# Designing a minibinder against a DUF2383 domain-containing protein

The target is a DUF2383 domain-containing protein from unclassified Spirochaetota.

Target sequence: MSIDSKIYDDFKGYNAYQIGDAEKIIRHRHSKNFSSLIEKIEGCEAKARDQRQIKILERILSVKNRMARMKKEVDERDAVFMTFHLKERLAQVDEEKLREIDFHVVDLMSHCEQILDSLTCSETDMHIIEKFSSINEYLREMEEHCHDRMKVFRKEILERD

Starting binder: MKSKREELEELFEESDREFRKLREIQDALEKKDFKLDKSGASDEAEERVLRLLQEVNRMKSRSHDFSIEELERILRRR

Every structure and binding effect described here is computed rather than measured.

## Contacts near the target's R69, R77 and R140

Q: In the binder's first helix, L22 rests against the target's R69. Does L22→W strengthen the predicted hold on the target?

A: No, predicted binding gets much weaker, and the mutant has no reliable pose. The bulky indole ring may not fit where leucine did. The starting design remains the parent sequence, the best so far, on which each mutant is built and against which it is judged.

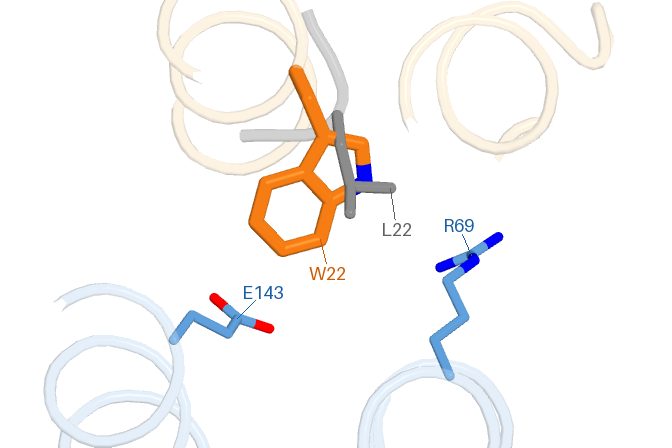
L22→W near the target's R69 and E143, with the old side chain gray, the new one orange and target residues blue, as in all close-ups. Dashes in these pictures mark polar contacts in a single prediction; a bond that most other predictions lack is treated as absent in the text.

Q: In the binder's second helix, H64 lies against the target's E76 and R77. True or false: H64→E makes it a weaker binder in the predictions.

A: True, it is predicted to be far weaker, with no dependable placement on the target. Glutamate removes a ring and brings negative charge near the target's E73 and E76, either of which could be costly. H64 stays.

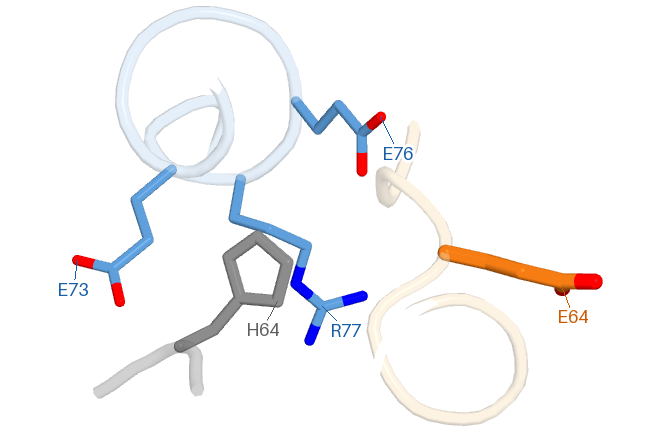
H64→E, laid onto the parent's pose, with the target's E73, E76 and R77.

Q: The binder's E30 hydrogen-bonds to the target's S133 and N136, while H64 touches the target's E76 and R77. Would E30→Q/H64→Y count as a predicted affinity-maturing change?

A: Yes, computed affinity rises greatly, and this mutant becomes the parent sequence. The pose shifts: Q30 keeps a hydrogen bond to N136, Y64 settles against the target's E73, and the binder's D33 and D43 gain salt bridges to the target's R59 and K55. Neutral side chains may suit these two sites, both near acidic residues, but neither mutation can be credited alone.

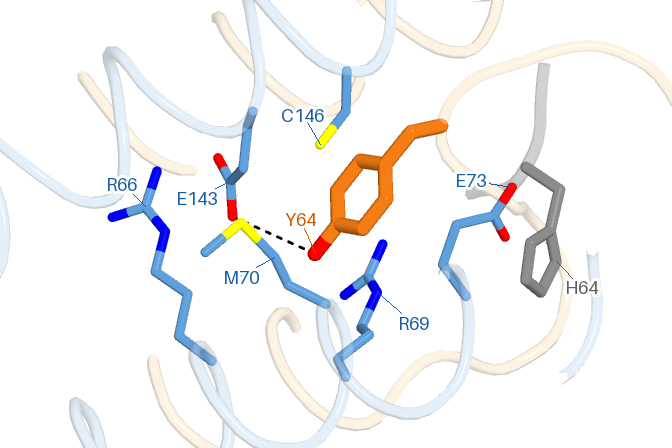
H64→Y, with the old binder laid onto the new pose, among the target's R66, R69, M70, E73, E143 and C146.

Q: The binder's D27, in the first helix, forms a salt bridge with the target's R140. What verdict describes the predicted binding consequence of D27→E?

A: Decline. It is a steep one, leaving no trustworthy pose, so D27 is kept. The charge is unchanged, which suggests that glutamate's extra methylene puts the carboxylate in an awkward place.

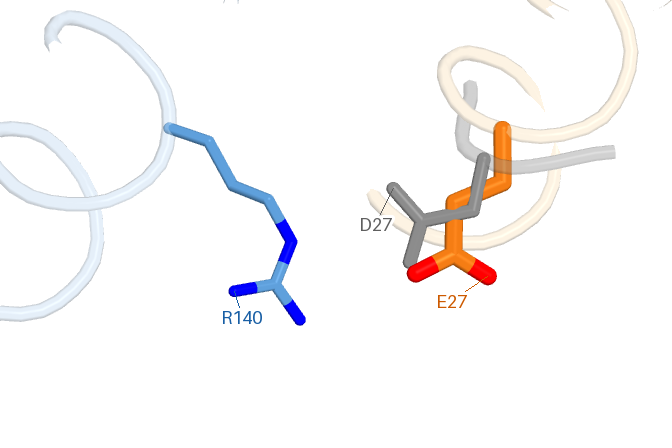
D27→E beside the target's R140.

## The second helix and its partners

Q: Near the start of this helix, the binder's E46 makes salt bridges with the target's K55 and R59. Is E46→W expected to tighten the binder's grip?

A: No, modelled binding gets much weaker and the complex becomes uncertain. Tryptophan cannot pair with the two positive charges, and its bulk may add to the problem. The parent sequence keeps E46.

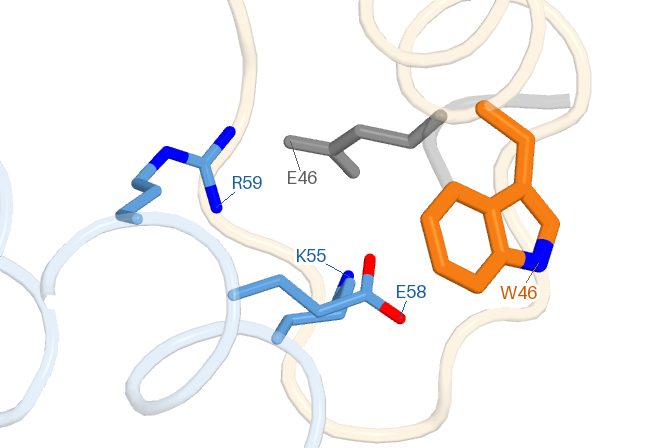
E46→W, laid onto the parent's pose, with the target's K55, E58 and R59.

Q: The binder's N57 hydrogen-bonds with the target's S62 and R69 and touches N65 and R66. The binder's F66 lies against the target's M150 and R154. True or false: N57→T/F66→A weakens predicted binding.

A: True, it is predicted to be weaker, and the pair is dropped. In a shifted pose, T57 merely touches R69, and A66 makes no lasting target contact. Losing the amide's hydrogen bonds, the ring's packing, or both could be responsible.

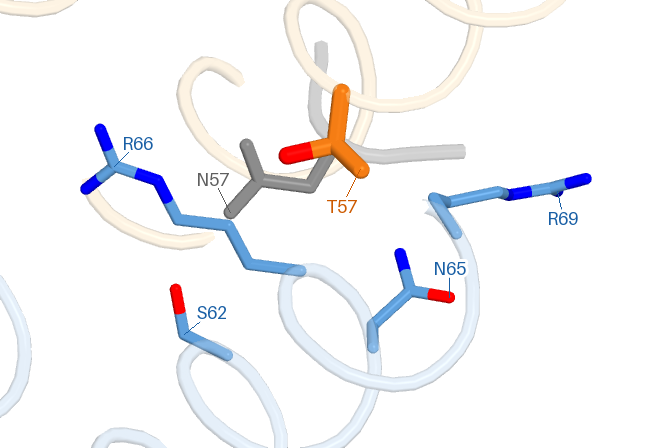
N57→T with the target's S62, N65, R66 and R69.

## Along the first helix

Q: The binder's F12 nestles against the target's R154, I157 and L158, while its D65, in the second helix, only grazes the target's R77. Do the predictions make F12→V/D65→R an affinity-maturing change?

A: No, computed affinity erodes sharply, and no convincing pose emerges. Valine covers less of the hydrophobic patch than phenylalanine, and R65 could be repelled by R77. Their effects cannot be separated, and neither is kept.

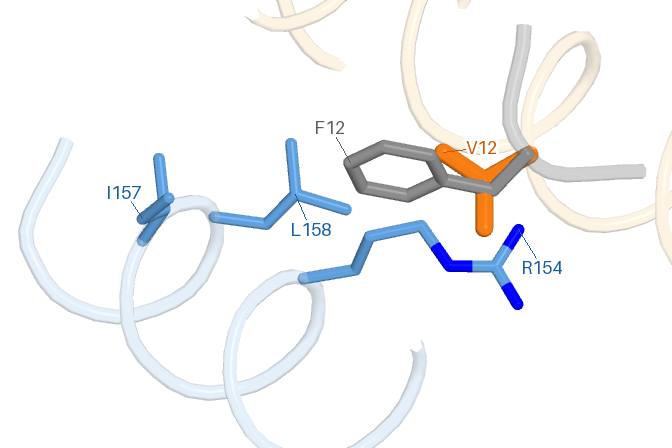
F12→V against the target's R154, I157 and L158.

Q: The binder's Q26 hydrogen-bonds to the target's R66. What is the modelled binding consequence of Q26→E?

A: Decline. E26 forms a salt bridge with R66, but it also sits close to the target's negatively charged E143. That repulsion may outweigh the new pairing, whereas a neutral amide can sit between both charges. Q26 stays.

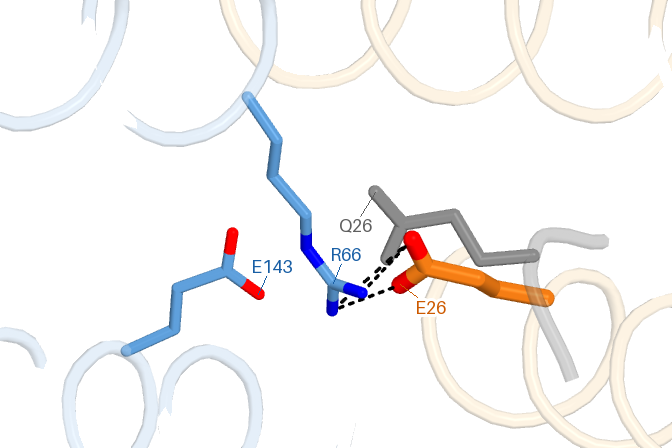
Q26→E with the target's R66 and E143.

Q: The binder's R23 forms salt bridges with the target's E143 and E144 and hydrogen-bonds to the backbone of R140, while lying near the like charges of R66 and R140. Does R23→M strengthen predicted binding?

A: Yes, it strengthens predicted binding greatly and gives a new parent sequence. M23 lies against R140, E143 and E144, and the binder's Q26, D27 and Q30 gain close contacts with the target's R66, R140 and N136, respectively. Removing a positive charge from between two arginines seems to be worth more than the lost salt bridges.

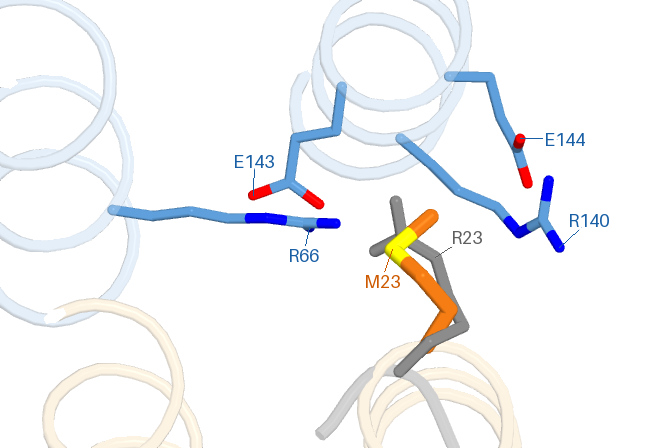
R23→M among the target's R66, R140, E143 and E144.

Q: Near the binder's N-terminus, L8 touches the target's L158. True or false: L8→V is predicted to make a weaker binder.

A: True, modelled binding weakens, so L8 is retained. V8 touches both I157 and L158, so the local contacts do not explain the loss. Valine's lower preference for helices is one possible cause.

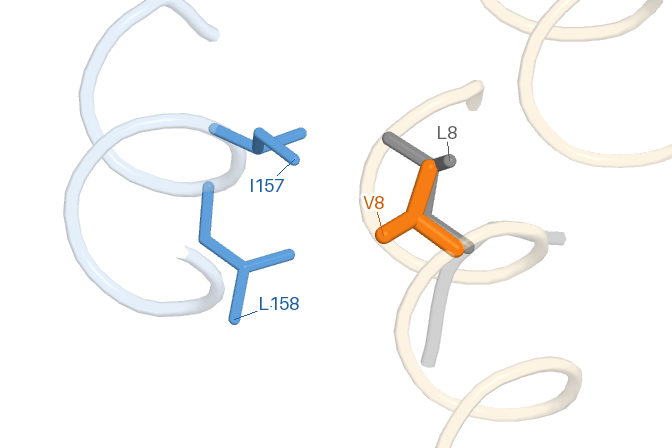
L8→V beside the target's I157 and L158.

Q: At the far end of the first helix, the binder's D37 forms a salt bridge with the target's R59 and touches I129. Would D37→W be expected to mature affinity?

A: Yes, predicted affinity improves, and W37 joins the parent sequence. Its ring spreads over the target's D125, M126 and I129, and the binder's F34 also comes to touch I129. Covering this partly hydrophobic surface probably repays the lost salt bridge, especially as the binder's D33 and E46 still pair with R59.

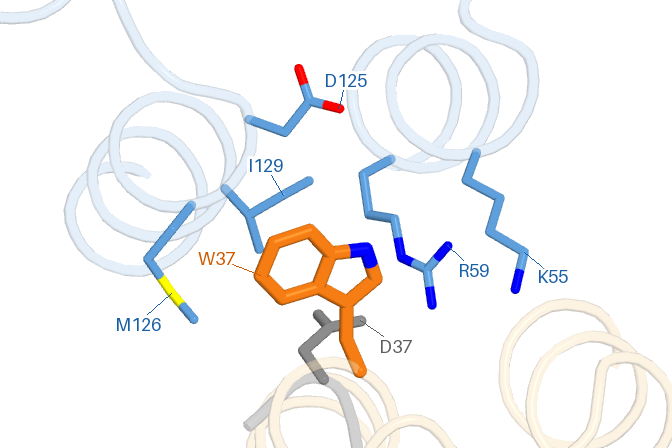
D37→W with the target's K55, R59, D125, M126 and I129.

## The later turns of both helices

Q: In the binder's second helix, S61 touches the target's R69, and E72 has no consistent partner. Which verdict sums up the computed binding effect of S61→W/E72→V?

A: Decline. W61 reaches the target's R69, M70, E73 and E143, and V72 touches T83, but the binder's N57 loses its hydrogen bonds to the target's N65 and R69. The large ring may disturb that network, though the paired mutation leaves this uncertain. Neither is carried forward.

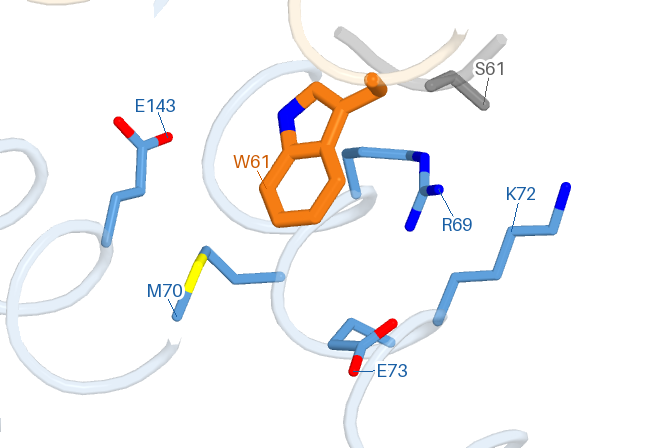
S61→W with the target's R69, M70, K72, E73 and E143.

Q: The binder's W37 covers the target's D125, M126 and I129. Does W37→F strengthen the modelled hold?

A: No, predicted binding stays roughly where it was, and W37 remains. F37 touches the same three residues as well as the target's K55. The site appears to reward an aromatic ring without requiring tryptophan.

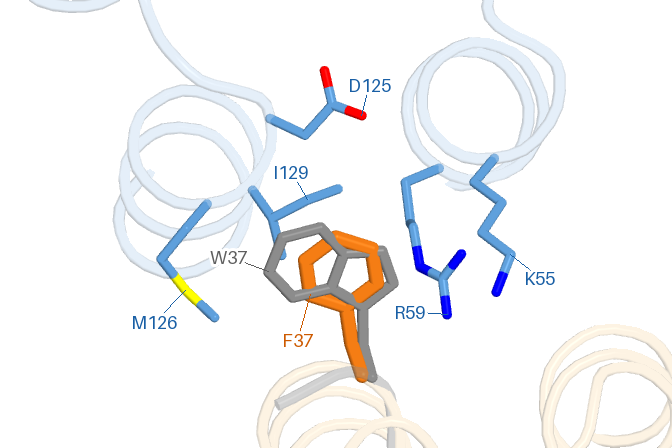
W37→F with the target's K55, R59, D125, M126 and I129.

Q: The binder's E72 makes no persistent contact with the target. True or false: E72→R weakens computed binding.

A: False; predicted binding barely shifts, and the parent sequence is unchanged. R72 leans against the target's F81 to no clear benefit. Tolerating a charge reversal suggests that this position contributes little.

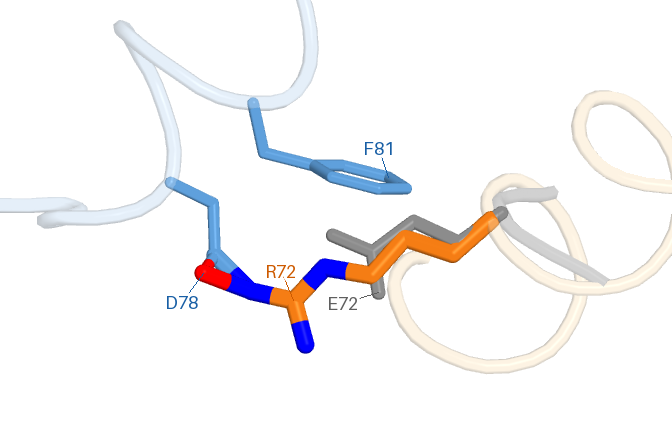
E72→R near the target's D78 and F81.

## The middle of the first helix

Q: The binder's Q26 both hydrogen-bonds to and rests against the target's R66. Would Q26→P be an affinity-maturing change in the predictions?

A: No, modelled affinity erodes badly, and Q26 is kept. P26 has no stable target contact. Proline also lacks the backbone NH needed for helical hydrogen bonding, so it may distort a helix that carries much of the interface.

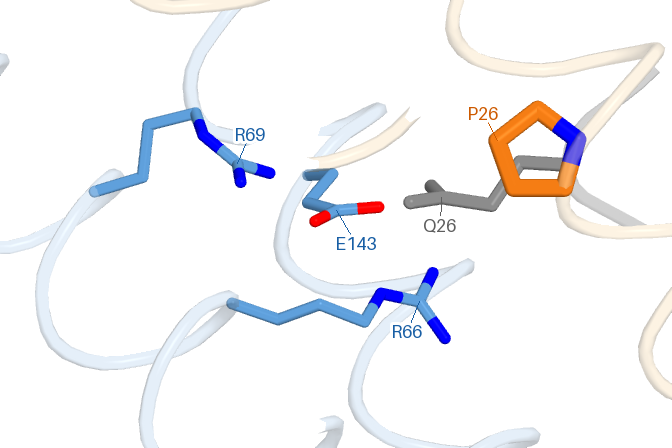
Q26→P near the target's R66, R69 and E143.

Q: The binder's M23 lies against the target's R140, E143 and E144, while its E69, in the second helix, has no regular partner. How would one word describe the predicted binding consequence of M23→Q/E69→K?

A: None. The mutant fares about the same and is not adopted. Q23 hydrogen-bonds to E144, and K69 likewise finds no lasting partner. Unless the two mutations offset each other, this suggests that position 23 benefits more from being uncharged than from being hydrophobic.

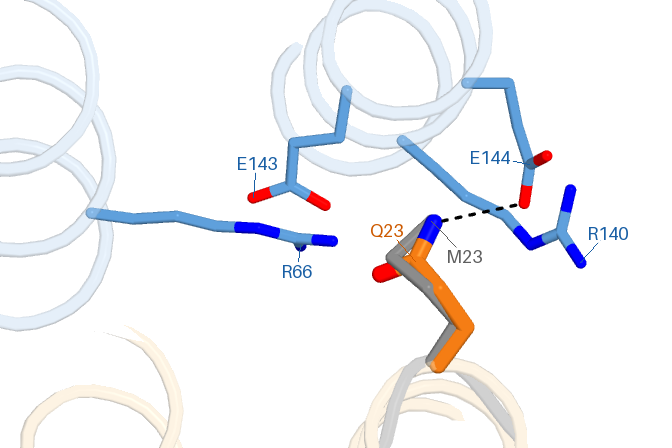
M23→Q among the target's R66, R140, E143 and E144.

## What this target wants from a binder

The best design carries R23→M/E30→Q/D37→W/H64→Y. Its modelled interface is confident, and it is predicted to bind far better than the starting design.

Final binder: MKSKREELEELFEESDREFRKLMEIQDALQKKDFKLWKSGASDEAEERVLRLLQEVNRMKSRSYDFSIEELERILRRR

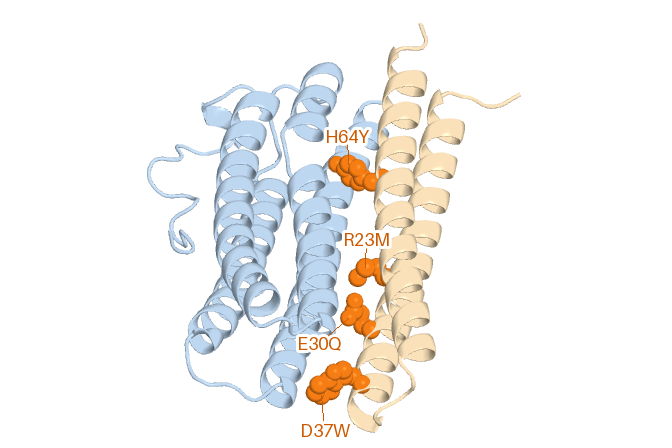
The final complex, with the target pale blue, the binder pale orange and side chains that differ from the start as orange spheres.

The predictions favor hydrophobic cover at both ends of the binder's first helix. At one end, L8 and F12 meet the patch around the target's L158. At the other, tryptophan or phenylalanine at position 37 covers the target's M126 and I129.

In the middle, where the target mixes R66 and R140 with E143 and E144, they favor neutral side chains: methionine, or possibly glutamine, at binder position 23 and glutamine at 26. The binder's Q30 and Y64 are favored as a pair.

Acidic residues suit the target's positive spots, with the binder's short D27 beside R140 and its D33, D43 and E46 facing K55 and R59. The binder's N57 supplies hydrogen bonds to the target's N65 and R69, while binder position 72 appears permissive.

The predictions disfavor tryptophan at binder positions 22 and 46, valine at 8, arginine at 23, proline at 26, and glutamate at 26, 27 or 64. Valine at 12, threonine at 57, tryptophan at 61, arginine at 65 and alanine at 66 are suspect, but were tried only in pairs. On this surface, an added contact or salt bridge is no guarantee of better predicted binding, because neighboring charges and side-chain shape also appear to matter.